User: A methionine sits on a strand in the middle of this site, on a phage transcriptional regulator from Arsenophonus. What does a minibinder need there?

Target: MIQPRKYRTTFRHLKAGMSVLHNEEMLKIVKLRKREMTEKGLMYHFDVIGGNGILIGESGTRIYTPKNC

Starting binder: GGGDSEDEEEIREAVRFLFRKAEIAPELFAQYARGFRAFASRKSRRAKRRAIRRIREYLERGGARNPRVRRNFYRILRSLEAS

Here is the predicted structure of the unmutated complex.
């Protein structure tokens, strides 16, 4: 089985145009909608293509990206 | 290590967010400050010390002129120093 190489990054480093693997789904980042201060720190809210259209996570939470995205 | 480095980055990012909100949305600051206190209490000692320094410098330069915002920054400082 051949899979593309992937790298780990964090939510705070995600930029528009990047693709991410999340819960075995490929999502494409459209834009950062907002950041909100919570007891878990800054929560990043992204609009995405795929899934239910929204991706939310803690600033330091790790997420996989394909190398060429 | 790497975990401490991440703590410092997260703390720096969060403190900058607070400074911005202190200026543009002071009426909502208490809830942000409350979240920050809980968040920062779990971070490394070095990250907390850097947050303390940055916040003290901001206050010393006349930041947070709104009394309620200023009071909440002092609550943050006390919390960081105790943790």
């Amino acid at each position: 089985m051949i899979q593309p190489r992937k790298y780990r990054t964090t939510f705070r480093h995600l930029k528009a145009g990047m693709s991410v693997l999340h819960n075995e789904e490929m999502l494409k980042i459209v834009k950062l909608r907002k950041r909100e201060m919570t007891e878990k720190g800054l929560m990043y809210h992204f609009d995405v293509i795929g899934g239910n259209g929204i991706l939310i996570g803690e600033s330091g939470t790790r997420i996989y990206t394909p190398k060429n995205c | 290590g790497g975990g401490d480095s991440e703590d410092e980055e997260e703390i720096r990012e969060a403190v900058r967010f607070l400074f911005r909100k202190a200026e543009i949305a002071p009426e909502l600051f208490a809830q942000y400050a409350r979240g920050f206190r809980a968040f920062a209490s779990r971070k490394s000692r070095r990250a907390k010390r850097r947050a303390i320094r940055r916040i003290r410098e901001y206050l010393e330069r006349g930041g947070a002129r709104n009394p309620r915002v200023r009071r909440n920054f002092y609550r943050i400082l006390r919390s960081l120093e105790a943790s």

Expert: That is target Met37, which the binder's first two helices both touch. All structures and outcomes here are computed, not measured. Each candidate mutates the template, meaning the best binder so far, and is compared with it.

User: Binder Arg42, on helix 2, hydrogen-bonds to the backbone of target Glu39. Is Arg42→Asn bad news for binding?

Expert: Yes, predicted binding suffers badly, and no reliable pose emerges. Asparagine is probably too short to reach that backbone.

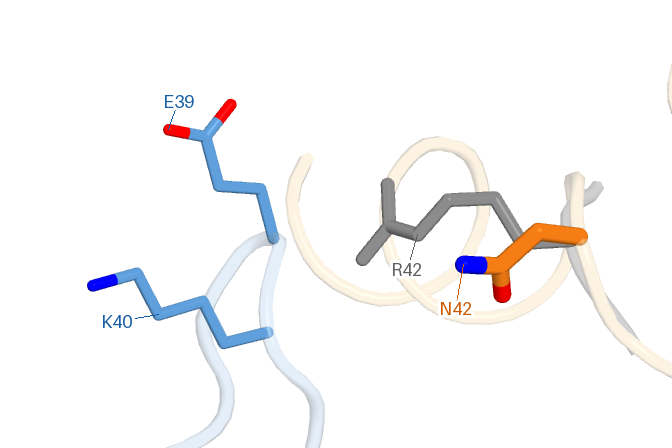
Arg42→Asn overlaid on the template's pose near target Glu39 and Lys40, with the old side chain gray, the new orange and target residues blue. The close-ups each come from a single predicted structure, whose polar contacts are dashed; some don't hold up in repeat predictions, and the text doesn't count them.

User: Phe36, also on helix 2, rests against target Met37. Does Phe36→Val make the binder stickier?

Expert: No, far less sticky in the prediction, with no clear docking. Valine likely leaves the greasy methionine poorly covered.

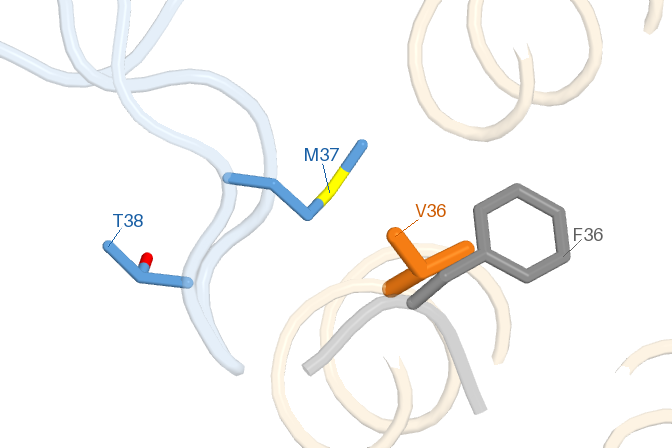
Phe36→Val overlaid beside target Met37 and Thr38.

User: On helix 1, Phe17 touches target Arg35, Met37 and Leu42, while Ile24 has no lasting contact. Good or bad: Phe17→Trp with Ile24→Ser?

Expert: Very bad for predicted binding, and the placement becomes uncertain. Tryptophan may crowd the patch, or serine may loosen the binder's fold.

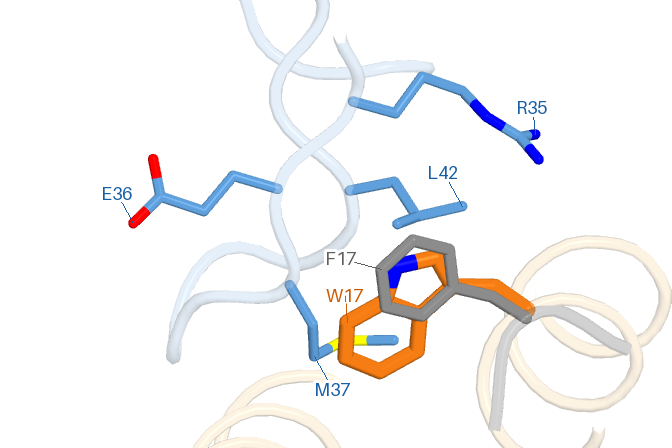
Phe17→Trp overlaid near target Arg35, Met37 and Leu42.

User: Binder Glu13, on helix 1, forms a salt bridge with target Arg35, hydrogen-bonds to Tyr44 and Ser59, and touches Arg12 and Leu42. Is Glu13→Ser bad news?

Expert: Yes, modelled binding falls sharply, leaving no trustworthy pose. Small, uncharged serine presumably cannot span those partners.

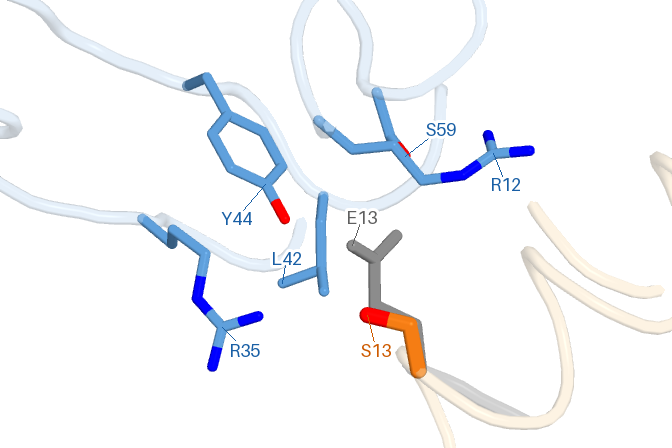
Glu13→Ser overlaid among target Arg12, Arg35, Tyr44 and Ser59.

User: Phe39, on helix 2, lies against the target loop at Lys40 and Gly41. Does Phe39→Trp make the binder stickier?

Expert: Yes, it is predicted to be stickier. Trp39 keeps both contacts and adds target Met37 and Glu39, so its larger ring seems to link loop and strand. This candidate becomes the template.

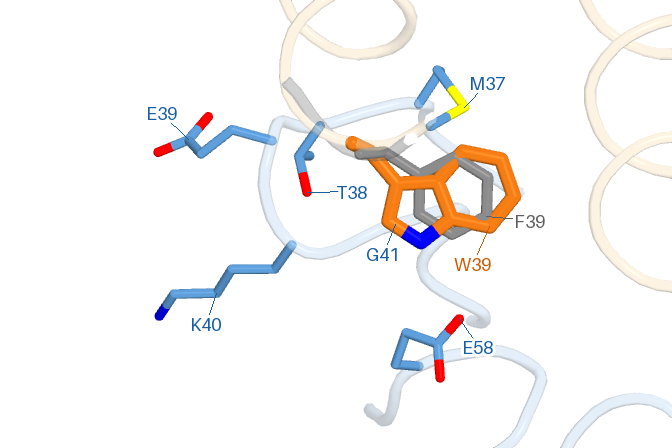
Phe39→Trp beside target Met37, Glu39, Lys40 and Gly41.

User: With that tryptophan touching the target's strand and loop, is Trp39→Arg good or bad?

Expert: Very bad, as computed, with no settled pose. A flexible cation probably replaces a broad ring poorly, especially beside target Lys40.

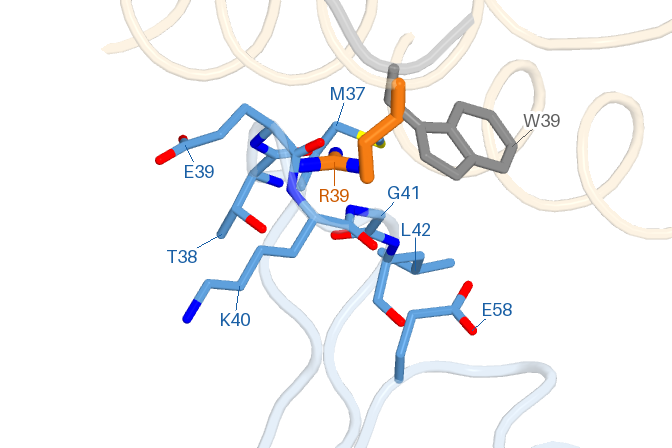
Trp39→Arg overlaid near target Met37, Lys40 and Gly41.

User: Binder Glu9, on helix 1, pairs with target Arg12, and Tyr32, on helix 2, touches target Glu36 and Met37. Is Glu9→Ser with Tyr32→Lys bad news?

Expert: Yes, expected binding drops steeply, and the docking is unclear. Losing the salt bridge, adding positive charge or both could be responsible.

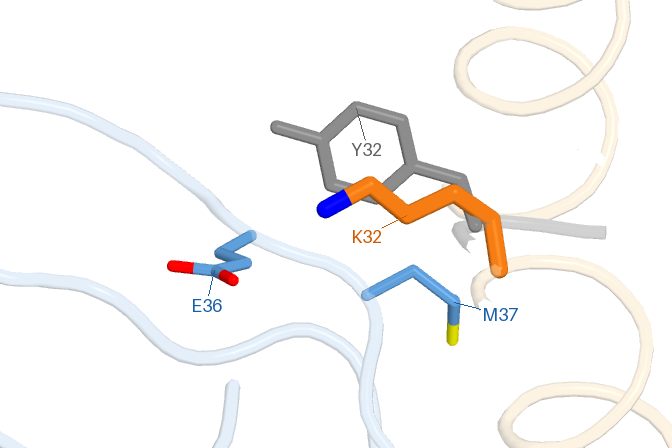
Tyr32→Lys beside target Glu36 and Met37.

User: Gly35, on helix 2, grazes target Met37, Thr38 and Glu39, while binder Trp39 covers the loop. Does Gly35→Pro with Trp39→Phe make it stickier?

Expert: No, much less sticky by prediction, without a dependable pose. The smaller ring may lose packing, and proline may strain the helix.

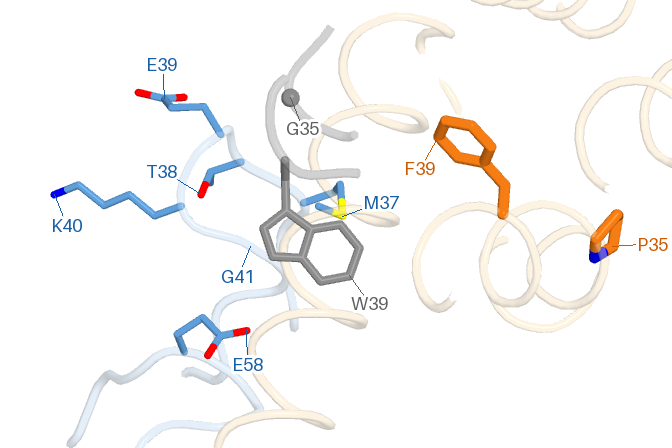
Gly35→Pro and Trp39→Phe overlaid along target Met37 through Gly41.

User: Binder Glu13 bonds with target Arg35, Tyr44 and Ser59, and binder Phe17 touches target Arg35, Glu36, Met37 and Leu42. Good or bad: Glu13→Trp with Phe17→Ile?

Expert: Neither, as modelled, so the template stays. Both new residues touch target Arg35, and Ile17 also meets Met37. The binder shifts: its Asp7 replaces Glu9 in pairing with target Arg12, and its Glu6 hydrogen-bonds to target His13. These gains may offset the lost bonds.

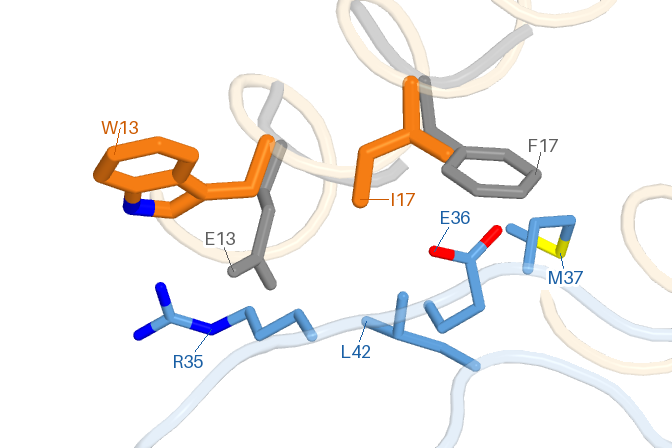
Glu13→Trp and Phe17→Ile near target Arg35 and Met37, with the old binder laid onto the new pose.

User: Binder Gly35 only brushes target Met37, Thr38 and Glu39. Is Gly35→Ala bad news?

Expert: No, it's neutral news for predicted binding. Alanine's methyl sits against those residues, apparently adding little, and is not kept.

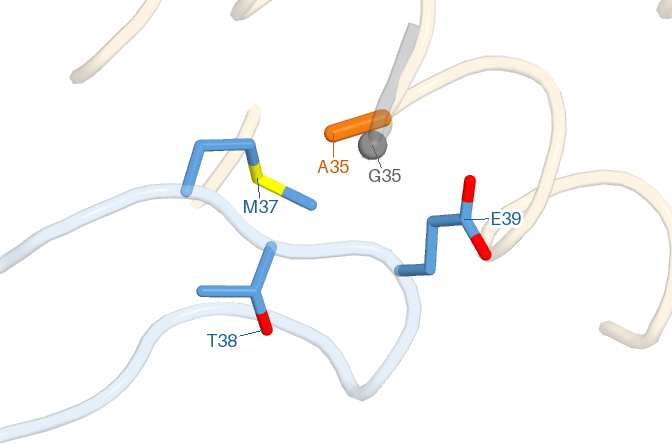
Gly35→Ala beside target Met37, Thr38 and Glu39.

User: At that same lightly touching glycine, does Gly35→Pro alone make the binder stickier?

Expert: No, about equally sticky in the model. Proline fits against the same residues, suggesting that the earlier paired loss comes from removing Trp39, or from the combination.

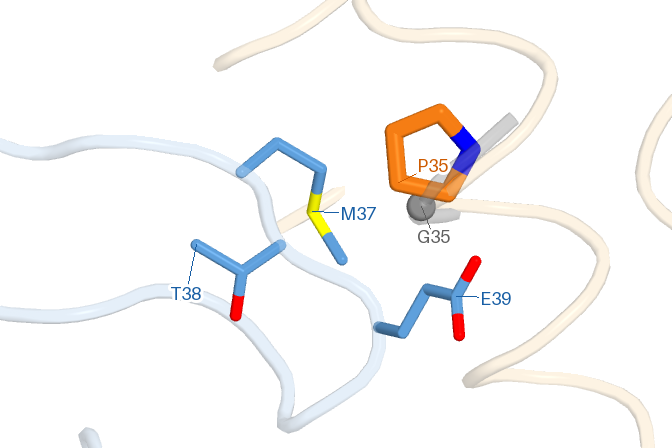
Gly35→Pro beside target Met37, Thr38 and Glu39.

User: Ala30, on helix 2, has no regular target contact, and Gly35 skims that stretch. Good or bad: Ala30→Glu with Gly35→Val?

Expert: Bad for computed binding. Val35 meets the stretch and Glu30 finds no partner, while binder Phe17, Tyr32 and Ala38 lose contact with target Glu36, Met37 and Glu39, respectively. Branched valine may wedge the surfaces apart, though Glu30 could contribute.

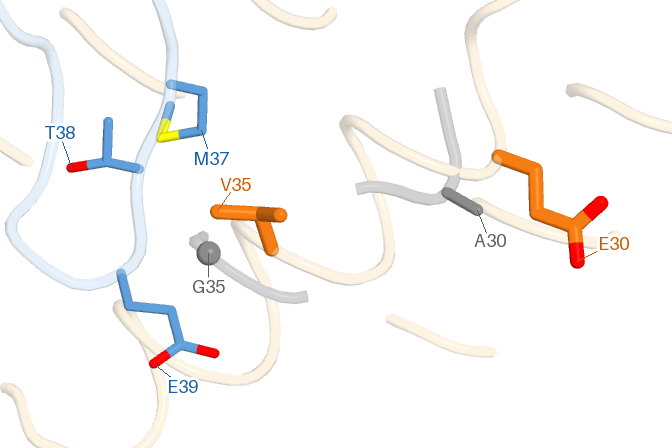
Ala30→Glu and Gly35→Val with target Met37, Thr38 and Glu39.

User: Binder Glu10, on helix 1, sits near like-charged target Glu58, and binder Arg42 holds the loop's backbone. Is Glu10→Thr with Arg42→Asn bad news?

Expert: Yes, predicted binding suffers greatly, and no convincing pose remains. Arg42→Asn does that alone, so threonine's effect is unreadable.

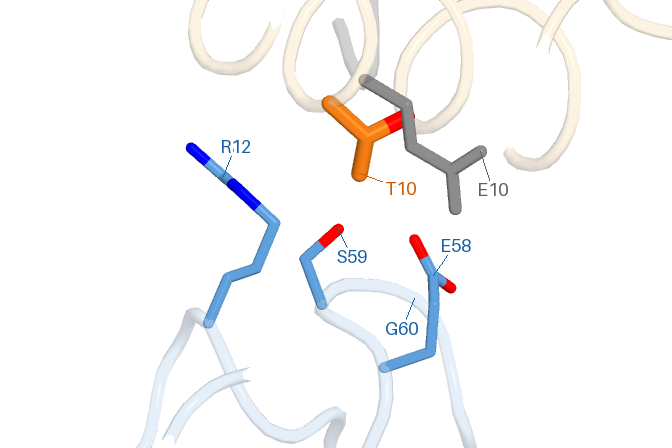
Glu10→Thr near target Arg12, Glu58 and Gly60.

User: Arg20, on helix 1, lacks a stable target partner, while binder Tyr32 touches target Glu36 and Met37. Does Arg20→Glu with Tyr32→Glu make it stickier?

Expert: Yes, stickier as modelled, and both mutations enter the template. Glu20 forms a salt bridge with target Arg35, and Glu32 still touches Met37. The new charge pair is a plausible reason, but neither mutation is tested alone.

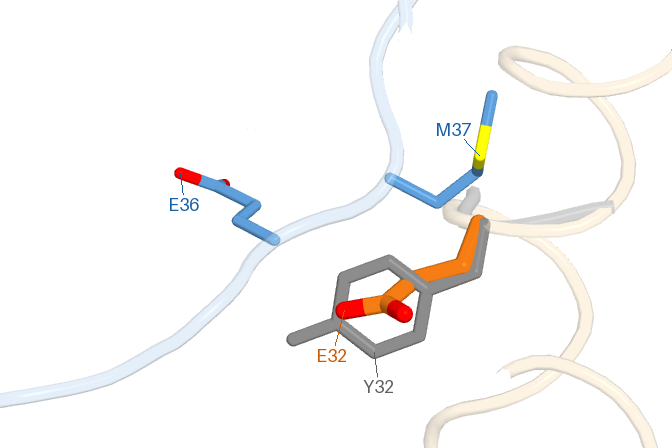
Tyr32→Glu beside target Glu36 and Met37.

User: Binder Glu32 and Trp39 both touch target Met37, with Trp39 also on the loop. Good or bad: Glu32→Tyr with Trp39→Phe?

Expert: Bad for expected binding. Tyr32 keeps the Met37 contact but Phe39 loses it, which may implicate the smaller ring without isolating it.

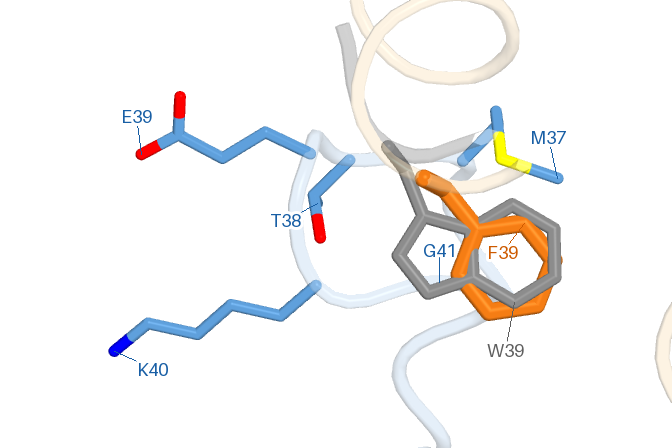
Trp39→Phe along target Met37 through Gly41.

User: Binder Glu10 hardly reaches target Arg12 and Gly60, and Ala38, on helix 2, touches target Glu39. Is Glu10→Asn with Ala38→Val bad news?

Expert: No, good news: predicted binding rises, and both join the template. Asn10 hydrogen-bonds to target Arg12, binder Glu13 gains a salt bridge to that arginine, and Val38 stays against target Glu39. Better polar pairing, fuller packing or both may help.

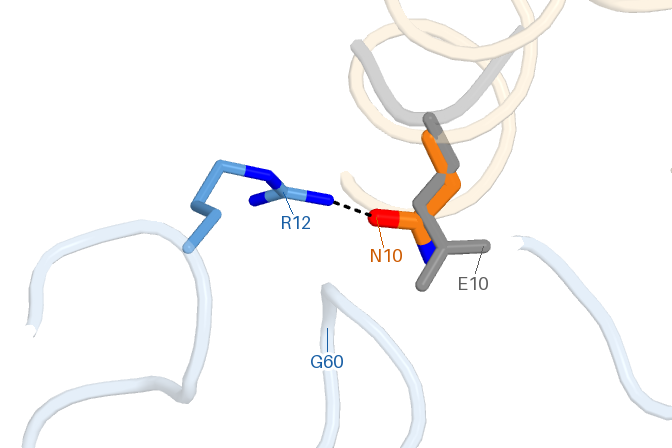
Glu10→Asn beside target Arg12 and Gly60.

User: Binder Asn10 now bonds to target Arg12, while Trp39 spans strand and loop. Does Asn10→Glu with Trp39→Phe make it stickier?

Expert: No, far less sticky by prediction. Glu10 only grazes target Arg12 and Gly60, and salt bridges vanish from binder Glu6 to target Arg62 and binder Glu13 to target Arg12. Phe39 keeps tryptophan's partners here, so the polar losses may matter, although ring size could too.

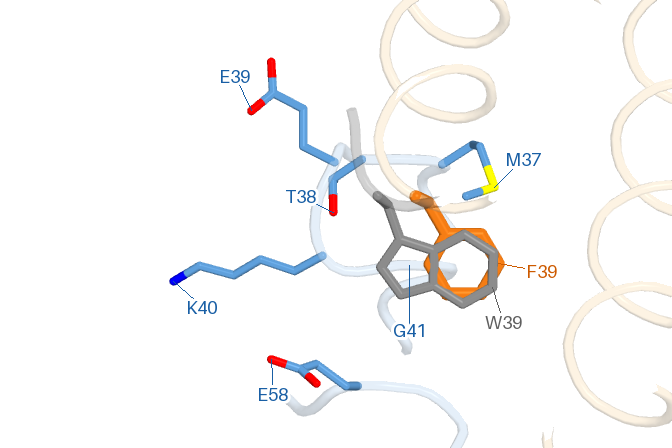
Trp39→Phe near target Met37, Glu39, Lys40 and Gly41.

User: Binder Gly35 still just skims target Met37, Thr38 and Glu39. Good or bad: Gly35→Asn?

Expert: Neither, as computed, so glycine stays. Asparagine hydrogen-bonds to the backbone of target Met37 and touches the other two, perhaps only repaying the cost of shedding water.

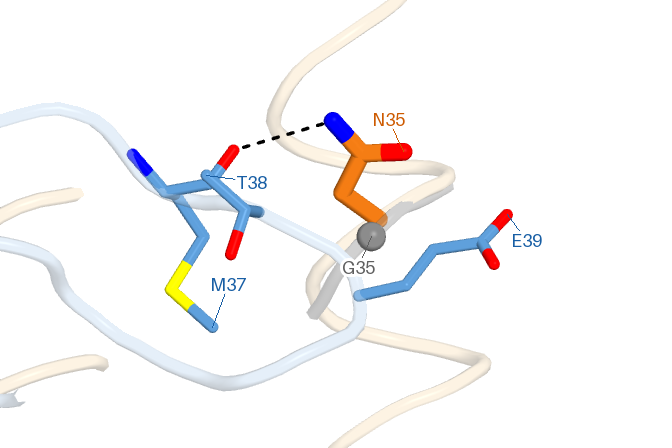
Gly35→Asn beside target Met37, Thr38 and Glu39.

User: Which design comes out best, and what does this target want?

Expert: The best carries Glu10→Asn, Arg20→Glu, Tyr32→Glu, Ala38→Val and Phe39→Trp. It is predicted to bind far better than the start, with a confidently modelled interface.

Its sequence: GGGDSEDEENIREAVRFLFEKAEIAPELFAQEARGFRVWASRKSRRAKRRAIRRIREYLERGGARNPRVRRNFYRILRSLEAS

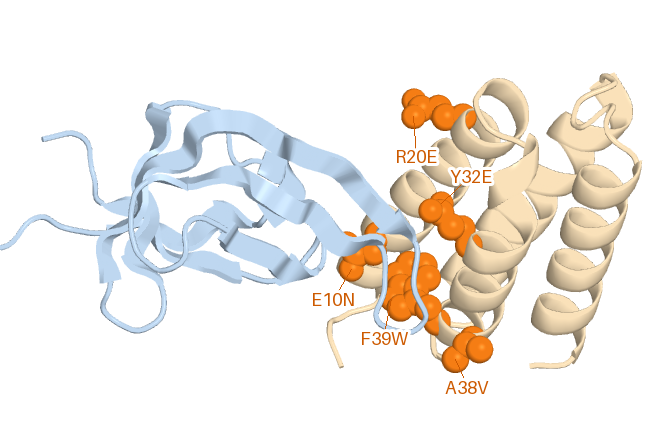
The final complex, with the target pale blue, the binder pale orange and mutated side chains as orange spheres.

The predictions favor large nonpolar side chains around target Met37: binder Phe17, Phe36 and especially Trp39, which also covers the loop. Binder Val38 touches that loop, and long Arg42 reaches its backbone.

On helix 1, they favor partners for the target's arginines: Glu9, Asn10 and Glu13 for Arg12, Glu13 and Glu20 for Arg35, and Glu6 for Arg62. Neutral asparagine may suit position 10 because acidic target Glu58 lies nearby.

They disfavor shortening binder Glu13, Phe36 or Arg42, and putting arginine at position 39. Binder position 35 accepts alanine, proline or asparagine without benefit, so extra contacts alone need not improve predicted binding.